# A minibinder against a bacterial DUF3310 domain

The binder covers a largely helical face of a bacterial DUF3310 domain-containing protein, where aromatic side chains lie among lysines, arginines and glutamates. It is an 81-residue minibinder that meets this surface with its first two helices. All structures and binding effects described here are computed, and none is measured.

Target sequence: MGAVEDSVKHPGHYTSHPSGVEVIEITRHESFLRGNILKYVLRAPRKGNELEDLRKAQTYLAWEIERVERENA

Starting binder: DEEEILIDIAIELVQQLIYAIRLLAEGGEEDLEYLKEYIQEILEALERLAEDLEKKFGNKKAAEILREIVRNVRKLLGIEQ

The predicted pose of the binder on its target:
């Protein structure tokens, strides 16, 4: 079960972290939006497009904030 | 550039969508429900991107492409949301 989820949510190249914890071990337990926020934040220092990845994380964070605001309304 | 960021997110989501559909076609019965739910999350995100690209940046062409992808995948998979 976890192998299919891992393959779909995280198909590759950012799976390791200097702490020794693989990013997928964290994000598999999160919602779609929160998982993507974490994915791009953790990917940013490890790919050649740091600002772009942070901007992608920012987009997903804005969507998550909107969801929380809607639920609290 | 904000528009370029939204287009890049859409591209990565479409890549994920294609991969998820492939797994669905090759996978066993036990994975079907999870994969459909994951695909539904991707399709909803693509719809948000289409709306933003059209209304915030006037990019009707990109929005229509994304909306067509969403419509066709929902029809193909029997997902009506």
């Amino acid at each position: 079960m976890g192998a299919v989820e891992d393959s779909v949510k995280h198909p590759g190249h950012y799976t390791s972290h200097p702490s020794g914890v693989e990013v997928i071990e964290i994000t598999r337990h999160e919602s779609f939006l929160r998982g993507n926020i974490l994915k791009y934040v953790l990917r940013a220092p490890r790919k050649g497009n740091e600002l772009e990845d942070l901007r992608k994380a920012q987009t997903y964070l804005a969507w998550e904030i909107e969801r929380v605001e809607r639920e609290n309304a | 550039d904000e528009e370029e960021i939204l287009i890049d997110i859409a591209i990565e989501l479409v890549q994920q969508l294609i991969y998820a559909i492939r797994l669905l076609a090759e996978g066993g019965e036990e994975d079907l429900e999870y994969l459909k739910e994951y695909i539904q999350e991707i399709l909803e995100a693509l719809e948000r991107l289409a709306e933003d690209l059209e209304k915030k940046f006037g990019n009707k062409k990109a929005a229509e492409i994304l909306r067509e992808i969403v419509r066709n995948v929902r029809k193909l998979l029997g997902i009506e949301q």

Each design adds mutations to the working design, meaning the best one so far, and is compared with it. Mutations carry forward only where stated. Residues belong to the binder unless labelled as the target's.

## The interface rim

Design 1 makes D31R, in a loop resting on target V4, and E41Q, where helix 2 meets target F32. What the pair does to predicted binding is leave it about as it is. Both new residues keep the same partners, suggesting that neither contact depends on a negative charge.

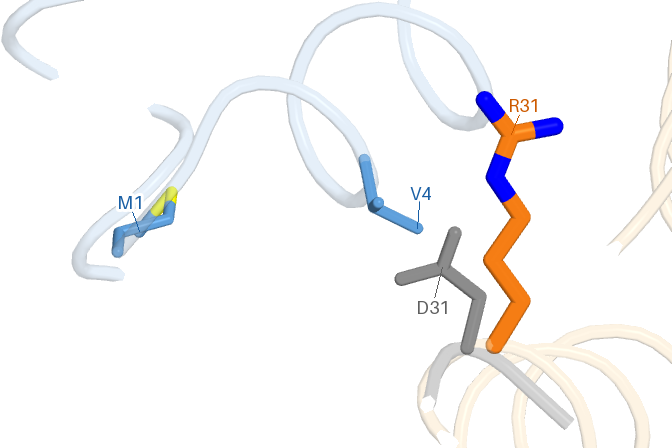
D31R beside target M1 and V4, with the old side chain gray, the new one orange and target residues blue. Only one of the repeated predictions is pictured each time, with dashes for its possible hydrogen bonds; the description keeps to bonds found in a majority of the models.

## Helix 1 and the surface around target Y40

Design 2 combines I5L, E12D, Y34P and D52T. On helix 1, I5 touches target E52, R55 and K56, while E12 hydrogen-bonds to target Y40 and forms salt bridges with target K39, R43 and K56. On helix 2, Y34 meets target E5 and D52 grazes target W63. The variant's affinity is estimated to be lower than the working design's. D12 keeps the hydrogen bond but loses the salt bridges, probably for lack of reach. Proline may also disturb helix 2.

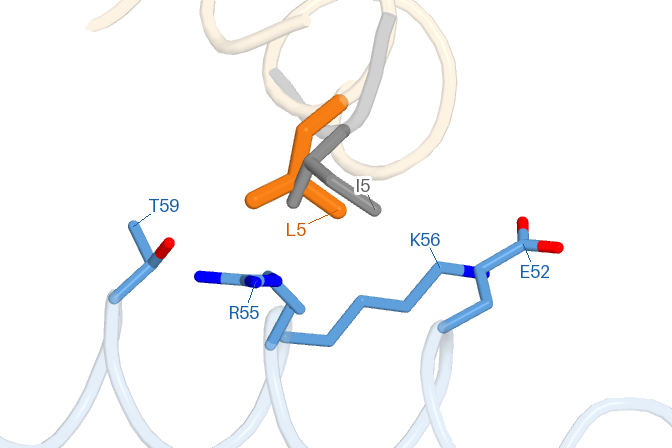
I5L with target E52, R55, K56 and T59.

Design 3 carries I9F, E12W, E30F and D31R. I9 lies against target K56, T59 and Y60, and E12 holds its salt bridges. In the loop, E30 has no lasting partner and D31 meets target V4. The predicted binding outcome is a large loss. No reliable bound arrangement emerges, though the larger rings plausibly crowd helix 1 away from the target.

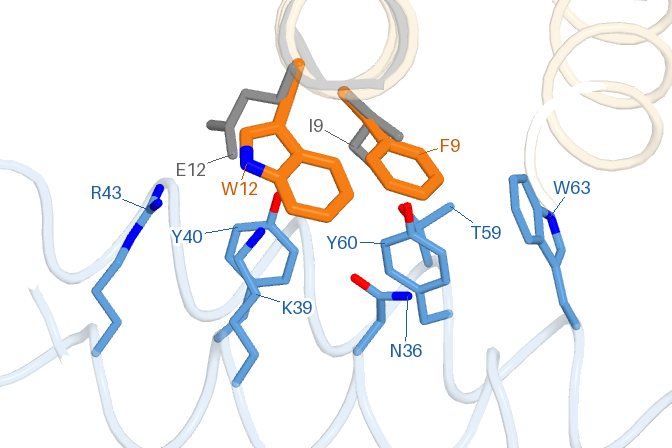
E12W and I9F overlaid on the earlier pose, with target N36, K39, Y40, R43 and Y60.

Design 4 makes D8N, I9R, A20E and E30D. D8 sits near the like-charged target E52, I9 rests against target K56, T59 and Y60, A20 grazes target V8, and E30 is free. Following these mutations, the binder is expected to bind far more weakly. Its position becomes uncertain. One possible cause is that R9 puts a positive charge into a packed site beside target K56.

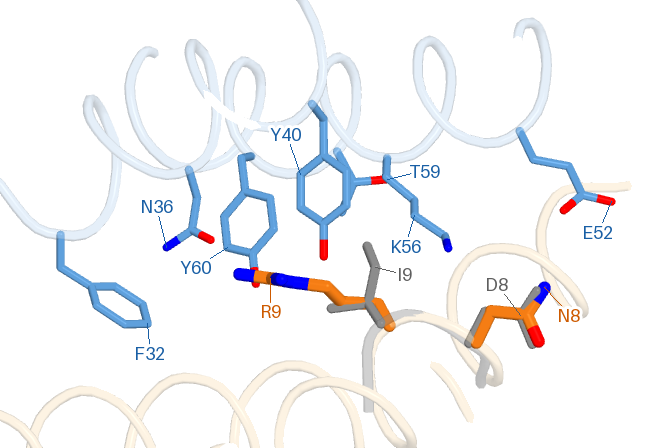
I9R and D8N overlaid on the earlier pose, near target E52, K56, T59 and Y60.

Design 5 introduces E12L, E30R, D31N and R48Q. Besides the two loop residues, it replaces the salt-bridging E12 and helix 2's R48, which lies on target W63 and pairs with target E66. Once these are made, the binder is predicted to grip far more loosely. The complex cannot be placed reliably, but neutral side chains at 12 and 48 would forfeit charge pairing on both helices.

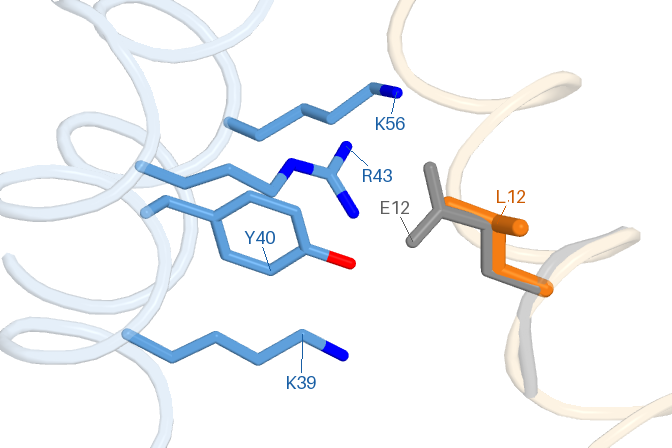
E12L overlaid on the earlier pose, with target K39, Y40, R43 and K56.

Design 6 makes I5E, I9N, D31W and R48I. Both isoleucines lean on the target helix bearing K56, D31 touches target V4, and R48 meets target W63 and E66. The short version of the prediction: likely much worse binding. There are no dependable contacts to inspect, although polar residues at 5 and 9 may deprive helix 1 of hydrophobic packing.

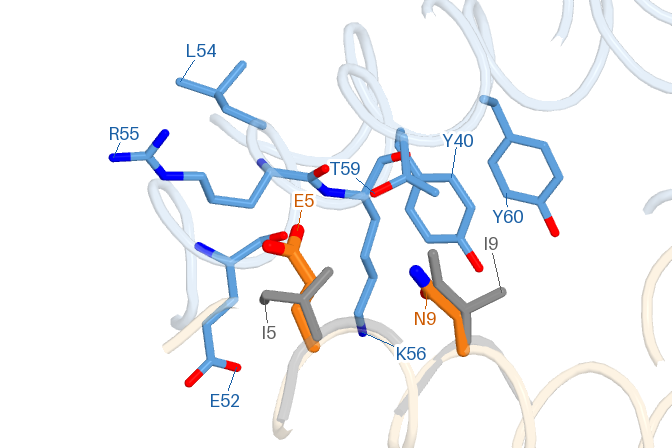
I5E and I9N overlaid on the earlier pose, with target E52, R55, K56, T59 and Y60.

## The aromatic patch and its charged border

Design 7 pairs L13M with E41Q. L13, on helix 1, only brushes target F32 and Y60, and E41 rests on target F32. The computed effect of the pair is to weaken binding. Yet M13 packs against target F32, Y60 and W63, and Q41 adds a hydrogen bond to the backbone of target F32. These contacts do not explain the loss.

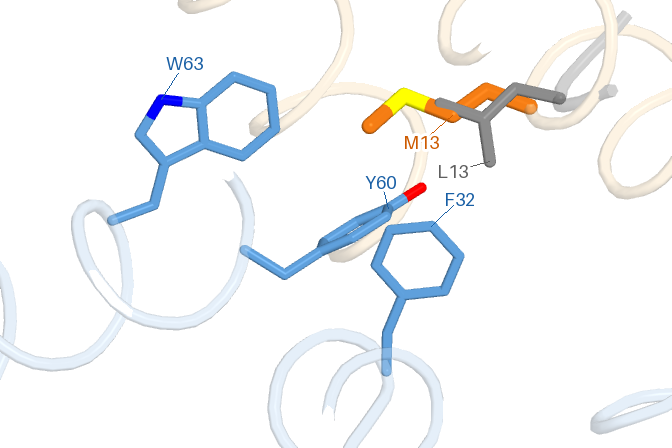
L13M among target F32, Y60 and W63.

Design 8 makes L49A and E51R on helix 2. L49 presses on target W63, while E51 has no steady partner. This variant's affinity is estimated to be higher, and it becomes the working design. R51 forms a salt bridge with target E66, despite the nearby positive charge of target R70. A49 still touches target W63, and binder L6 and I9 now reach that ring too, although E12 loses its bridge to target R43. The smaller residue may let the helices settle around the tryptophan, but its contribution cannot be separated from that of the new charge pair.

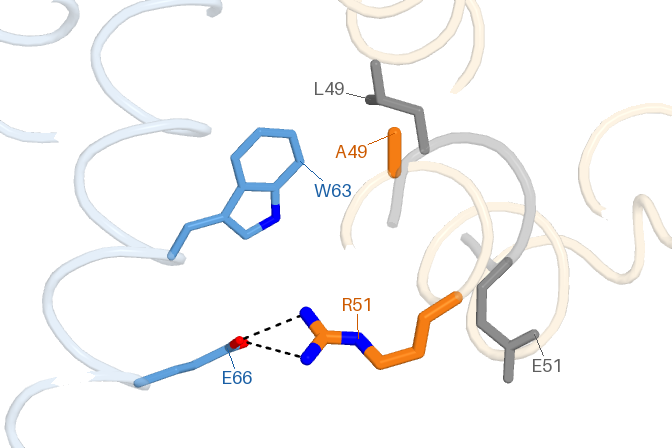
E51R and L49A beside target W63 and E66.

Design 9 combines I5K, L13F, D31E and D52Q. I5 touches target E52, R55 and K56, L13 now rests on target F32, D31 skims target M1 and V4, and D52 hydrogen-bonds to target W63. Against the working design, the modelled outcome is a large loss. The binder finds no well-defined placement. K5 may be repelled by its basic neighbours, and F13 may be too bulky.

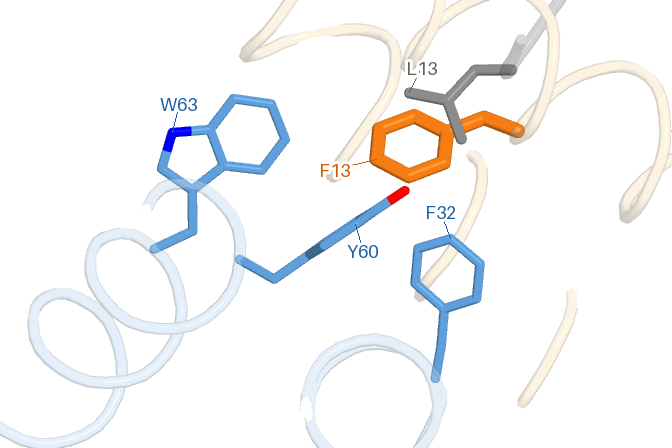
L13F with target F32, Y60 and W63.

Design 10 makes L13I and E41Q, replacing two residues that touch target F32. With these mutations, the binder is predicted to bind more strongly, and both carry forward. I13 reaches target F32, Y60 and W63, while Q41 touches target S31 and hydrogen-bonds to the backbone of target F32. Binder Q16 and A45 also close onto that phenylalanine. Methionine reaches the same rings in design 7, so isoleucine's compact, less flexible shape may matter, though those designs also differ at 49 and 51.

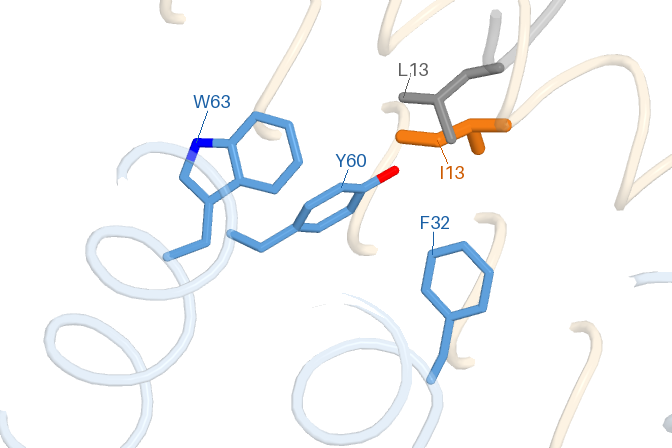
L13I among target F32, Y60 and W63.

Design 11 introduces D1S, I5T, E33R and R48F. The terminal D1 and helix 2's E33 have no steady partners, I5 touches target R55, and R48 lies on target W63, paired with target E66 but close to target R70. Once these are made, the binder is expected to grip more tightly, and this becomes the working design. F48 packs against target W63, E66, R67 and R70, while the other new residues make little or no contact. The ring plausibly suits the tryptophan and the hydrocarbon stems of the charged residues while removing a repulsion, although R48F is not tested alone.

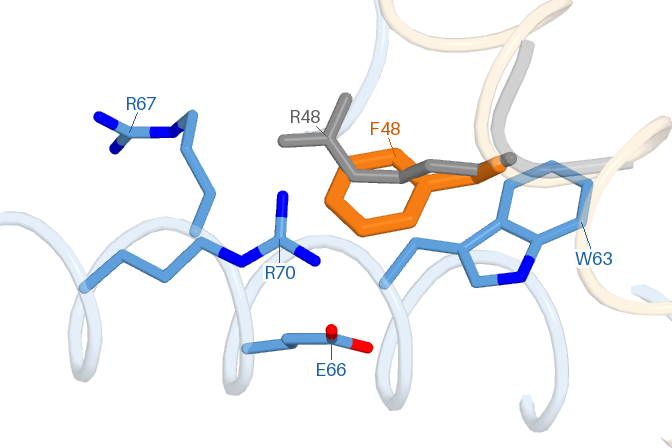
R48F against target W63, E66, R67 and R70.

## Helix 2 and the positions behind it

Design 12 makes I42Q and L46A on helix 2. I42 rests on target F32, and L46 has no steady contact with the target. In short, the computation points to much worse binding. Q42 loses the contact with target F32, and I13 leaves target Y60. A polar amide probably suits this patch poorly, and the smaller A46 may loosen the binder's own core.

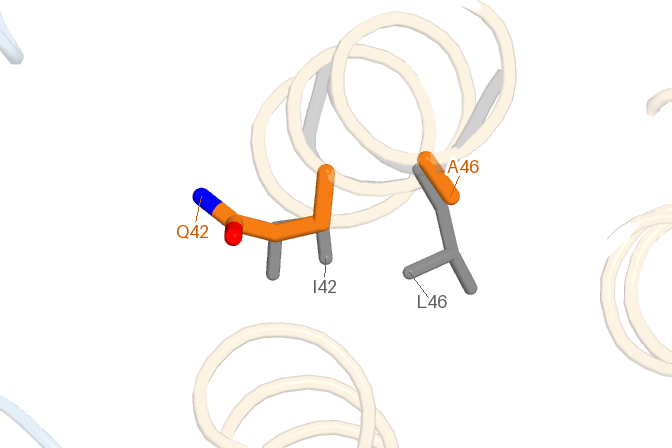
I42Q and L46A, with the old binder overlaid on the new pose and no target residue near enough to show.

Design 13 combines I13V, F48W, A49L and D52P. All four old residues contact target W63, D52 through a hydrogen bond. What the set does to predicted binding is weaken it greatly. V13 keeps only target F32, W48 trades target E66, R67 and R70 for target L33, and P52 makes no steady contact. R51 also loses its salt bridge. Valine seems too short, and the added bulk and proline may distort the seating of helix 2.

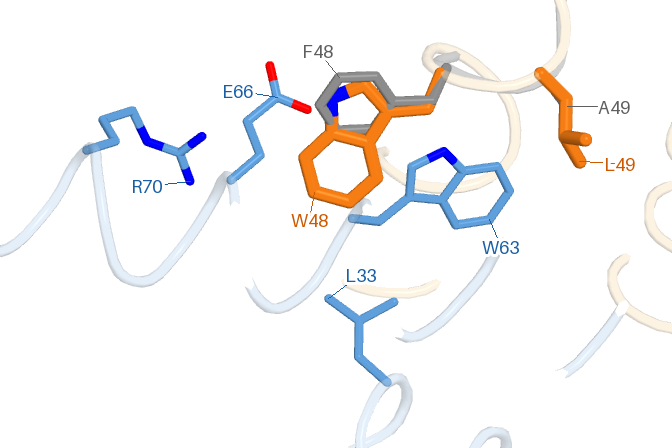
F48W and A49L near target L33, W63, E66 and R70, with the old binder overlaid on the new pose.

Design 14 makes L43F on helix 2 and E64D on helix 3, neither at a position that steadily touches the target. Its affinity is estimated to be close to the working design's, so it is not adopted. The new residues also stay out of the interface, which probably explains the result.

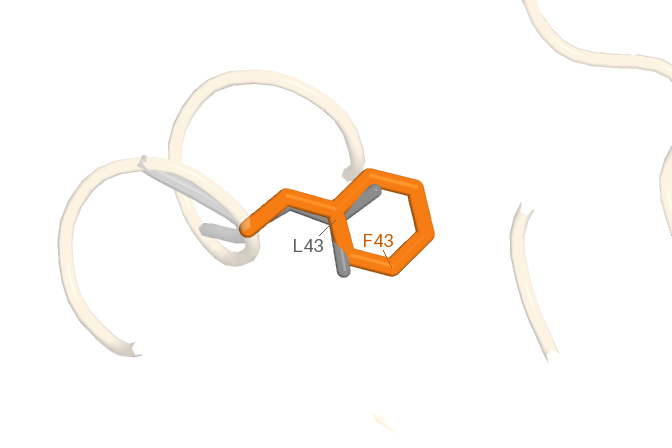
L43F, with no target residue near enough to show.

## Both helices over target F32 and W63

Design 15 carries L6F, I13E, Y38W and A49V. L6 and A49 touch target W63, I13 spans the aromatic patch, and helix 2's Y38 rests on target F32. The predicted binding outcome is a large loss. The binder shifts, W38 has no steady partner, and Q41 loses its backbone hydrogen bond. E13 hydrogen-bonds to target Y60, which probably cannot repay the lost hydrophobic packing.

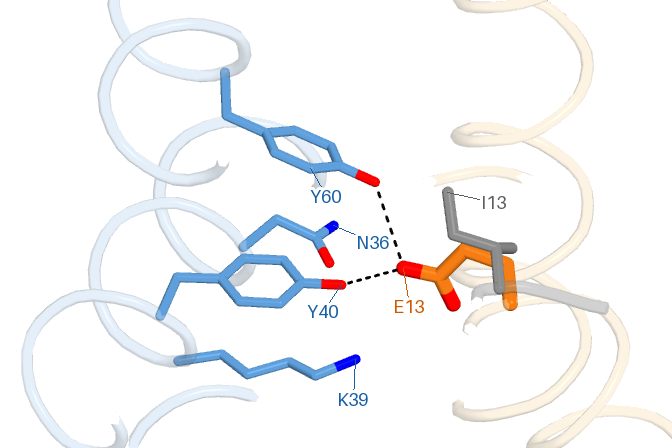
I13E near target N36, K39, Y40 and Y60, with the old binder overlaid on the new pose.

Design 16 makes I13L, Y38I, A49E and R51E. I13, Y38 and A49 sit on the aromatic patch, and R51 pairs with target E66. Following these mutations, modelled binding is weaker. The binder shifts, L13 touches only target F32, and I38 meets target E5 and V8. E51 pairs with target R70 but lies near the like-charged target E66. Since that merely swaps charge partners, reduced aromatic packing and a charge against target W63 seem likelier causes.

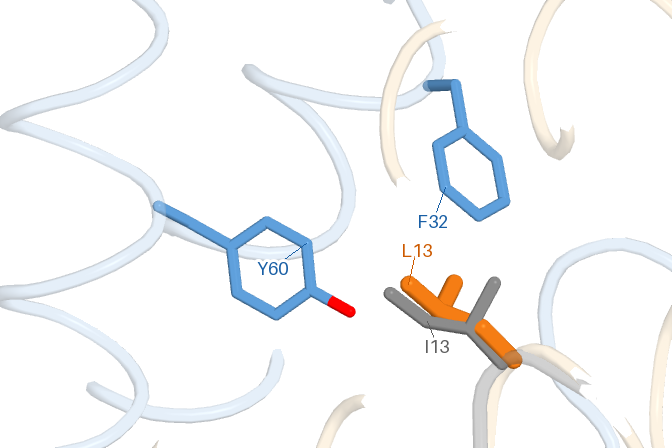
I13L near target F32 and Y60, with the old binder overlaid on the new pose.

Design 17 combines I9W, Q41G, A45L and R51Y. I9 touches target K56, T59, Y60 and W63, Q41 and A45 engage target F32, and R51 pairs with target E66. Once these are made, the binder is predicted to hold on far more loosely. No trustworthy pose remains. Extra bulk at 9 and 45 may prevent close approach, and glycine both removes the amide and tends to destabilize helices.

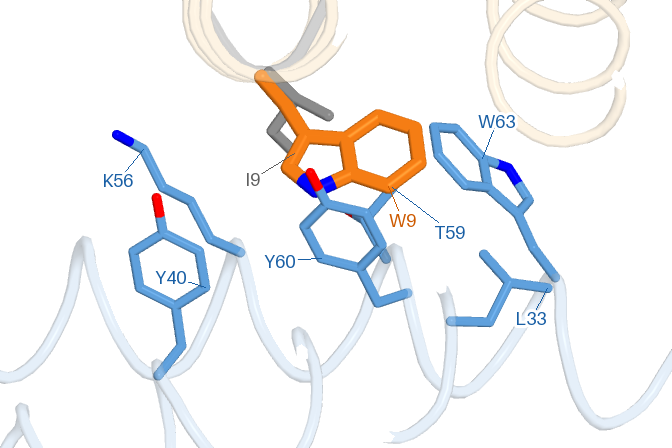
I9W overlaid on the earlier pose, with target K56, T59, Y60 and W63.

## The whole interface

The best overall is design 11, predicted to bind far better than the start, with a confidently modelled interface. It carries D1S, I5T, L13I, E33R, E41Q, R48F, L49A and E51R.

Final binder: SEEETLIDIAIEIVQQLIYAIRLLAEGGEEDLRYLKEYIQQILEALEFAARDLEKKFGNKKAAEILREIVRNVRKLLGIEQ

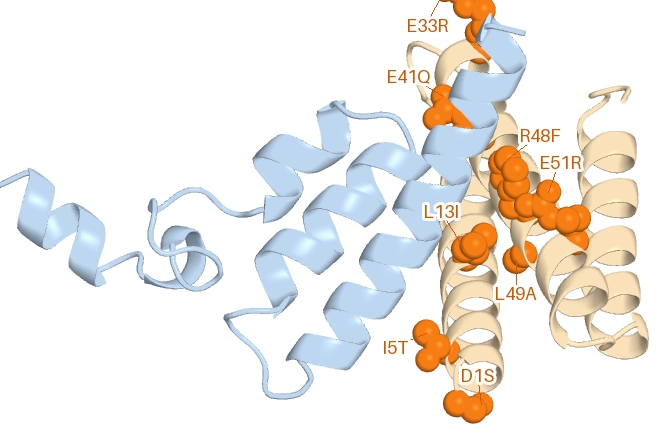
The final complex, with the target pale blue, the binder pale orange and side chains that differ from the start as orange spheres.

The predictions favor closely fitted hydrophobic cover over target F32, Y60 and W63. That means isoleucine at binder positions 9 and 13, Y38, I42 and A45 around target F32, and L6, F48 and a small A49 around target W63. Polar contacts border this patch: E12 reaches target Y40 and K56, Q41 bonds to the backbone of target F32, R51 pairs with target E66, and D52 bonds to target W63.

Because mutations always come in groups here, each single-position preference is an inference. With that caution, the predictions favor keeping a full-length acid at 12 and avoiding bulky aromatics or charges at 9 and 13, polar residues at 9 and 42, larger side chains at 45 and 49, and proline or glycine within helix 2.